# Designing a minibinder for a DUF4369 domain-containing protein

The target is a DUF4369 domain-containing protein from Prevotella.

Target sequence: MNKVLYALLTLAAFTSCANSFNIQGTSNVSSLDGRKLYLKTDQGDSLINLDSCDVVHGQFSFHGTIDSVKVAQVFMDDVNLQFPVVLEKGDITLRLDNTQQRVSGTPLNDKLNDFWTKFTQLRNQYVEIDHEESAAILNGHDEETVNARLIKKALGVYAKGDRLFTKFITENFDNILGPWGFLTRITYDTTPNAFPVWMNDYMYANVVNQLPSWIEYIMAKATDTFKQNPQVKAFYADFQQAQKEMNGTADPAATAIPDTTGTAPTAAVAPPTPAQMAGEPARR

Starting binder: MSEFAFTPEHAKRIEFWTEFFLKKALEKTQIVGIQPPGAKEPITEEVMEKALERKRKYWAQFK

Modelled complex:
Amino acid sequence: MNKVLYALLTLAAFTSCANSFNIQGTSNVSSLDGRKLYLKTDQGDSLINLDSCDVVHGQFSFHGTIDSVKVAQVFMDDVNLQFPVVLEKGDITLRLDNTQQRVSGTPLNDKLNDFWTKFTQLRNQYVEIDHEESAAILNGHDEETVNARLIKKALGVYAKGDRLFTKFITENFDNILGPWGFLTRITYDTTPNAFPVWMNDYMYANVVNQLPSWIEYIMAKATDTFKQNPQVKAFYADFQQAQKEMNGTADPAATAIPDTTGTAPTAAVAPPTPAQMAGEPARR
Amino acid sequence: MSEFAFTPEHAKRIEFWTEFFLKKALEKTQIVGIQPPGAKEPITEEVMEKALERKRKYWAQFK
Repeated sequence: MNKVLYALLTLAAFTSCANSFNIQGTSNVSSLDGRKLYLKTDQGDSLINLDSCDVVHGQFSFHGTIDSVKVAQVFMDDVNLQFPVVLEKGDITLRLDNTQQRVSGTPLNDKLNDFWTKFTQLRNQYVEIDHEESAAILNGHDEETVNARLIKKALGVYAKGDRLFTKFITENFDNILGPWGFLTRITYDTTPNAFPVWMNDYMYANVVNQLPSWIEYIMAKATDTFKQNPQVKAFYADFQQAQKEMNGTADPAATAIPDTTGTAPTAAVAPPTPAQMAGEPARR
Repeated sequence: MSEFAFTPEHAKRIEFWTEFFLKKALEKTQIVGIQPPGAKEPITEEVMEKALERKRKYWAQFK
């Protein structure tokens, strides 16, 4: 028997690099018992099923291996239940209740949970603005005055969200949470029905007026790791193509967005407020 | 004189980016299957098309 060949075979066998993840989940939501949960990951153009588990007595789990750290979604068929978890080596604890989820037990999931908690607090401020609008109008307050005040509050909450996302993304350029946060902010800010910031068309116009400059700001600060993330790269290629199309139909000087300061620059003239559209303000 | 005149060119830029971003959001929510965080109901192509049409009507008042 060739001892050298045997030694080479044994060396090759032990070099396998598998990252195992374990998710142990609990839920206090009784309507989840007997339901099936899915663990899926985004591959750019599709969701890939990684595992599934029935909820039994408020318990569920997912296990598997991955070739790289990635963000997955815990998903339940036929309902709008999706929430992110980082698949990384280690033991991940997931807790579902009626109002939120908590994830912990591994470094990136601890960071994700901290961010998600702060993000949820901002969402609640938007919900409070929506409730305040309804209550004020029901109590006979002037709609124009109510809208002007609440738009000011909503812009304040949006500025807090802009800082929260920008800080989270820039602190995580070199891990999967940076790309995830970048694409999540863009999707969240621009999807109707997903965010109270879309209470009216003025807020939406304000957001889309600022996002292109913010995208360039992030990309200008980004590391090579962030820029080479496949989903970031694909998005930015489409974004750059869209910029070329718009510049091809407009004066390049009129479309320029210069900014060398701070977080999100103001790139263009904001649309008029509802009050400005209603007539000449007393400031004239 | 005022520096902050909102022009038809400003409205065209915002309309352009609105269509781009709504398309990208639809791709994430319908084609890829990932809902944005905080969504309370499925985001369908019909929902997105109605949203886009409402926003086009909004810009029209500035043209």

Every structure and binding outcome here is computed rather than measured.

## The first helix and the loop beyond it

Binder V32, at the end of the first helix, rests against target D42. Should V32T be considered a gain-of-binding variant?

Yes, it is predicted to gain binding and becomes the current lead. Threonine keeps that contact and adds target L47. A small, partly polar side chain probably suits this mix of acidic and hydrophobic neighbours.

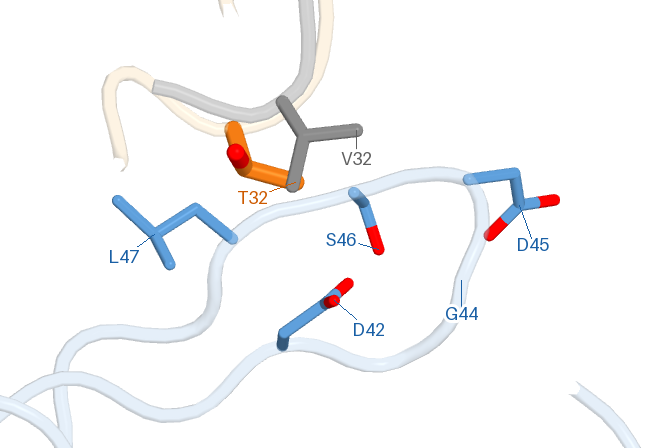
V32T beside target D42 and L47, with the old side chain gray, the new one orange and target residues blue. These views use one predicted model apiece and draw its polar contacts as dashes; the text counts only contacts that most of the models share.

In the first helix, H10 hydrogen-bonds to the backbone of target A267, while T32 touches target D42 and L47. H10E with T32L: good idea or bad idea for binding?

Neither, really. Predicted binding holds steady, and the lead stays. E10 only grazes target N209, and L32 sits loosely by target D42, G44 and L47. New contacts may compensate: binder E3 pairs with target K152, and binder F4 meets target A148 and I151.

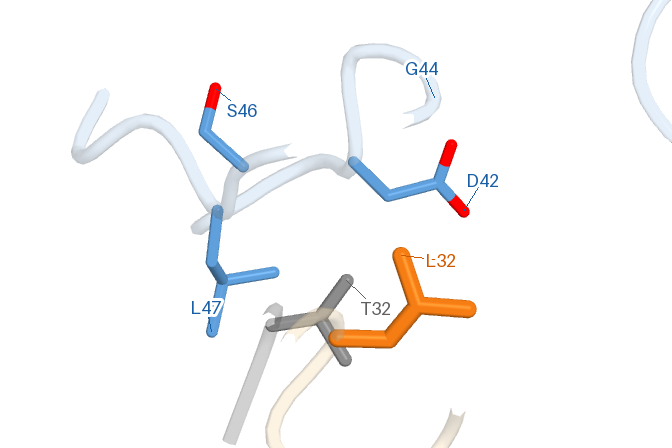
T32L beside target D42, G44 and L47.

Binder I31 leans on target D45. What is the binding outcome of I31Y?

Modelled binding is unchanged, so the replacement is left behind. Tyrosine skims target D45, S46 and L47, suggesting that this loop offers a large ring little to grip.

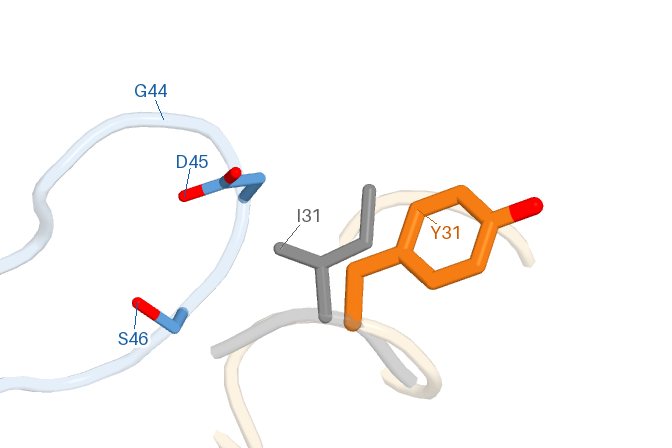
I31Y near target G44, D45 and S46.

Midway along the helix, F21 nestles among target I186, T190, L211, P212 and I215. In the binder's loop, I34 touches target L47 and Q73. Is the F21L and I34S variant predicted to bind more strongly?

No, it appears comparable and is not kept. Leucine retains target T190 and L211, while serine meets target Y188. A smaller hydrophobic residue may suffice at position 21, though the paired replacements could offset each other.

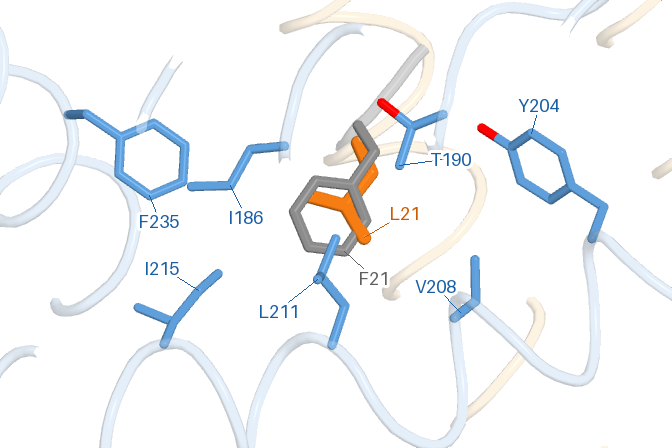
F21L among target I186, T190, L211 and I215.

The backbone of loop residue G33 hydrogen-bonds to target Q82, and Y58 in the second helix lies against target D201. Is binding lost with G33W and Y58H?

Yes, predicted binding declines, and the lead stands. W33 contacts target Q73 and W180 in place of the Q82 bond, and the binder shifts. H58 stays against target D201 and adds a hydrogen bond. Tryptophan's bulk is a plausible cause, but this step does not isolate it.

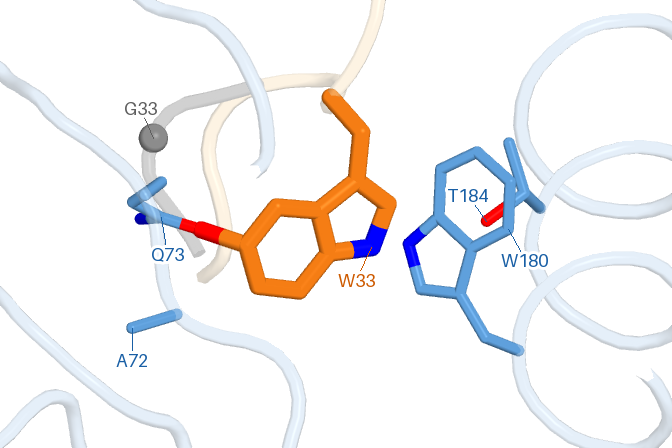
G33W near target Q73 and W180, with the old binder overlaid on the new pose.

## Along the first helix

Binder H10 still bonds to the backbone of target A267, and I31 rests on target D45. Should H10Q with I31K count as a gain-of-binding variant?

Yes, it gains predicted binding, and both replacements join the current lead. Q10 brushes target N209, while K31 adds a salt bridge to target D45. Binder E3 and F4 gain the same contacts as with H10E and T32L. Matching the acidic loop with a positive charge may help, although neither replacement can be credited alone.

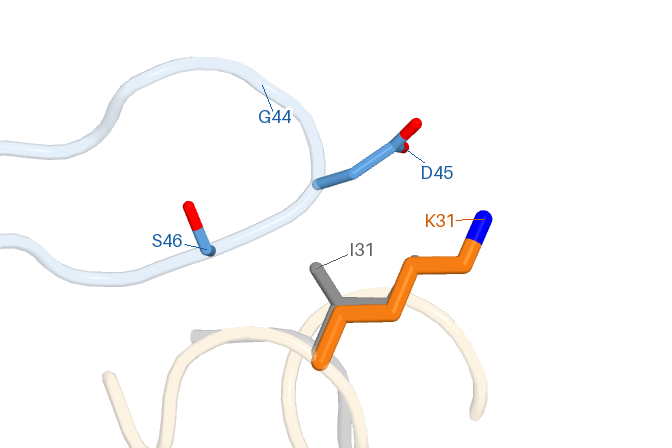
I31K beside target G44, D45 and S46.

Binder W17 spreads across target P212, F239, A242, Q243 and M246, while R54 in the second helix hardly reaches target D201. Are W17N and R54Y a good or bad idea for binding?

Neither: computed binding holds steady, and the pair is set aside. N17 hydrogen-bonds to target Q243, and Y54 finds no lasting partner. The contacts do not explain why losing so much packing costs so little.

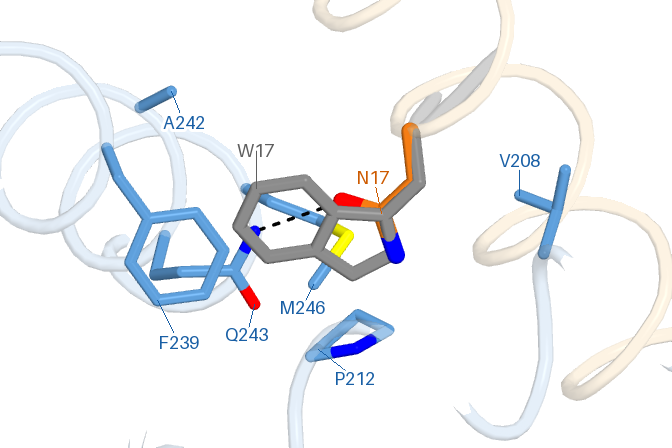
W17N among target P212, F239, Q243 and M246.

Just past the helix, G33 bonds through its backbone to target Q82. How does G33A affect binding?

Predicted binding is unchanged, so glycine stays. The bond survives, probably because a methyl group is easy to accommodate. Binder K31 loses its salt bridge to target D45 without an evident penalty.

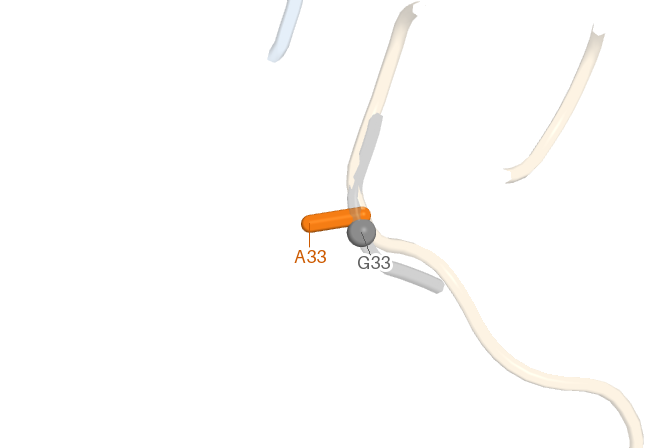
G33A, with no target residue near enough to be drawn.

## Flanking loops and the hydrophobic centre

Near the binder's N-terminus, E3 forms a salt bridge with target K152. Loop residue Q35 touches target Q82 and bonds to it through the backbone. Is the E3R and Q35M variant predicted to bind more strongly?

No, it appears comparable, and the lead is retained. R3 puts a like charge near target K152, while M35 keeps the backbone bond and adds packing against target N80. These effects may cancel, or both may be small.

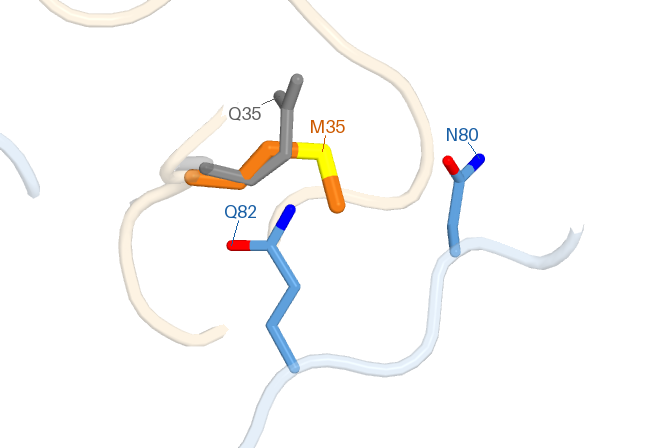
Q35M beside target N80 and Q82.

Binder F21 fills the patch formed by target I186, T190, V208, L211, P212 and I215. Further along the helix, K28 pairs with target D42. Is binding lost with F21S and K28F?

Yes, predicted binding falls sharply, and both are discarded. S21 touches only target T190, and F28 gives up the salt bridge without finding a stable contact. Small, polar serine probably leaves bare a hydrophobic patch that leucine could partly cover, though K28F may share the blame.

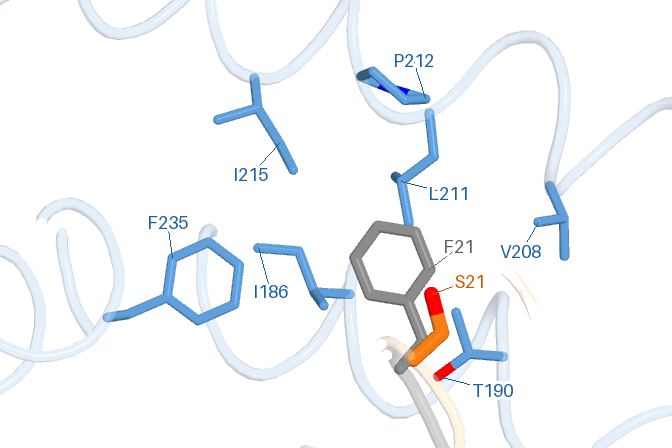
F21S among target I186, T190, V208, L211 and I215.

One helical turn from F21, binder T18 sits against target Y204. Should T18I be considered a gain-of-binding variant?

No, it is predicted to lose binding, so threonine stays. Isoleucine keeps target Y204 and adds V208, but binder F4, F6 and Y58 lose contact with target I151, N206 and Y202, respectively. The larger side chain may disturb the surrounding fit.

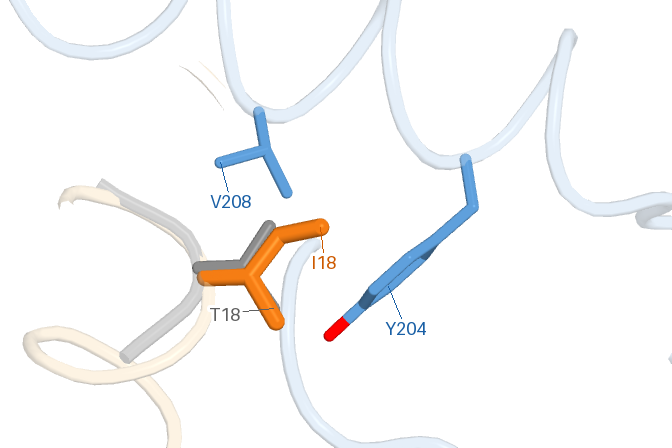
T18I beside target Y204 and V208.

## The connecting loop and its neighbouring helices

Binder Q35 has both packing and a backbone bond with target Q82, while W59 in the second helix only grazes target A205. Q35A with W59L: good idea or bad idea?

Good idea. Predicted affinity rises, and both enter the current lead. A35 keeps the backbone bond, and L59 remains in light contact with target A205. Binder I34 and P37 gain target F75 and T187, respectively, although the K31 salt bridge and G33 hydrogen bond disappear. The loop may settle more favourably, but the contribution of each replacement is unresolved.

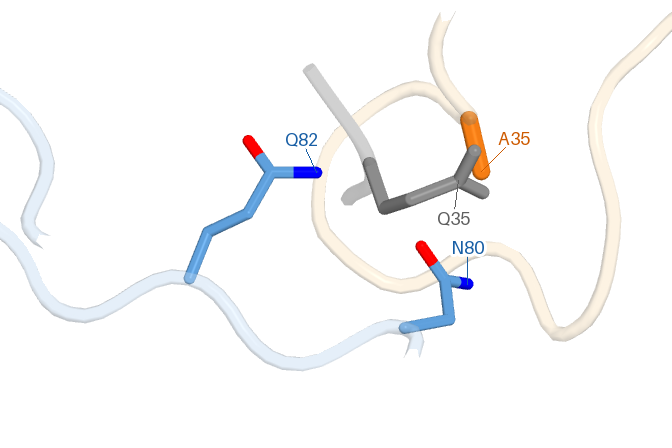
Q35A beside target N80 and Q82.

In the loop, G38 brushes target Y188 and T191. Binder A39 rests on target T191 and bonds through its backbone to target N80. What is the binding outcome of G38V with A39H?

Modelled binding is impaired, and the pair is dropped. V38 meets target A194 and F195. H39 lies along target T191, P192 and N193, bonding to the P192 backbone. The N80 bond is lost, as is binder P37's contact with target T187, so the added bulk may pull the loop out of place.

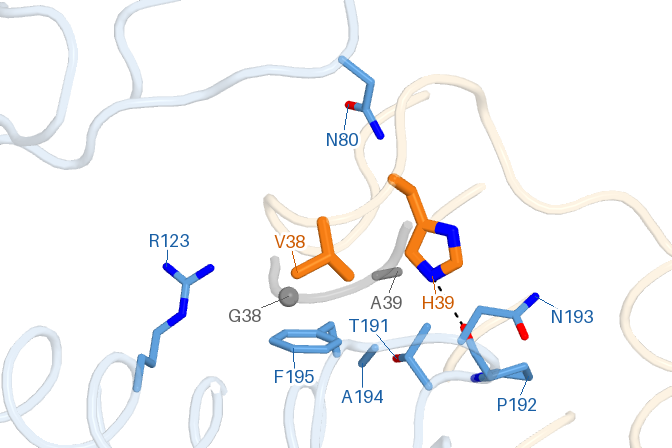
G38V and A39H near target N80, P192 and F195, with the old binder overlaid on the new pose.

Binder K28 forms a salt bridge with target D42, and A39 contacts target N80 and T191. Is the K28I and A39Y variant predicted to bind more strongly?

No, it appears comparable, so the lead stands. The binder shifts, bringing I28 against target L183, Y39 against target N193, and I34 against target W180, T184 and T187. This new packing may offset the lost polar bonds.

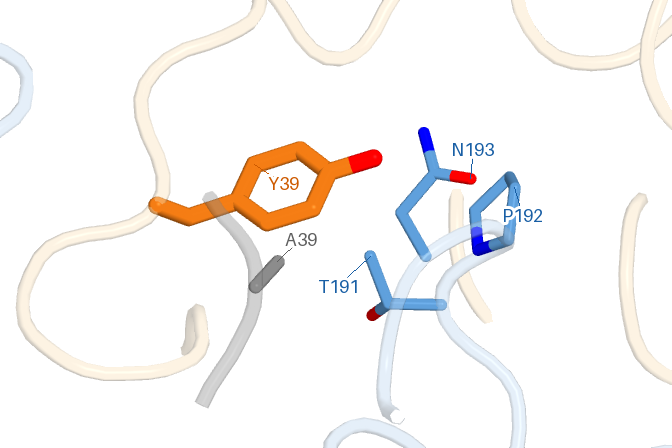
A39Y near target T191, P192 and N193, with the old binder overlaid on the new pose.

## The whole interface

The best design carries H10Q, I31K, V32T, Q35A and W59L. It is predicted to bind far better than the start, with a confidently modelled interface.

Final binder: MSEFAFTPEQAKRIEFWTEFFLKKALEKTQKTGIAPPGAKEPITEEVMEKALERKRKYLAQFK

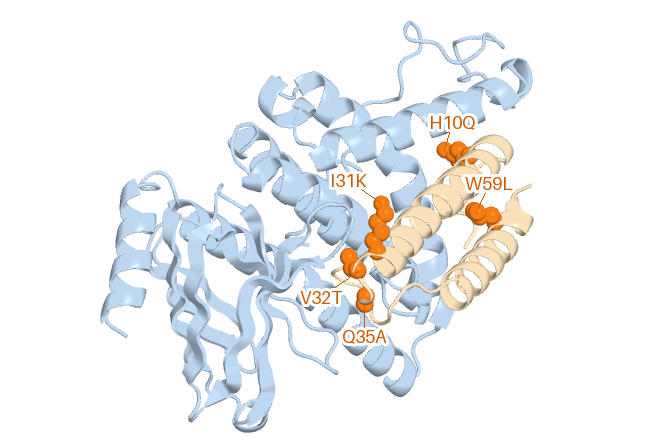
The final complex, with the target pale blue, the binder pale orange and side chains that differ from the start as orange spheres.

The predictions favor a hydrophobic face on the first helix, with binder I14, F16, W17, F20 and F21 covering the target helices around V208 and F239. Position 21 appears to need hydrophobic bulk, whereas W17 seems more replaceable than its contacts suggest. Threonine is preferred over isoleucine at 18 and over valine at 32. Binder lysines 24, 28 and 31 complement target D238, D42 and D45, although the salt bridges from 28 and 31 appear dispensable.

In the loop, the predictions favor small residues at 33, 35, 38 and 39, with backbone bonds to target Q82 and N80. They argue against combining a small polar residue at 21 with loss of the charge at 28, and against bulky loop replacements that gain local contacts while disturbing the wider fit.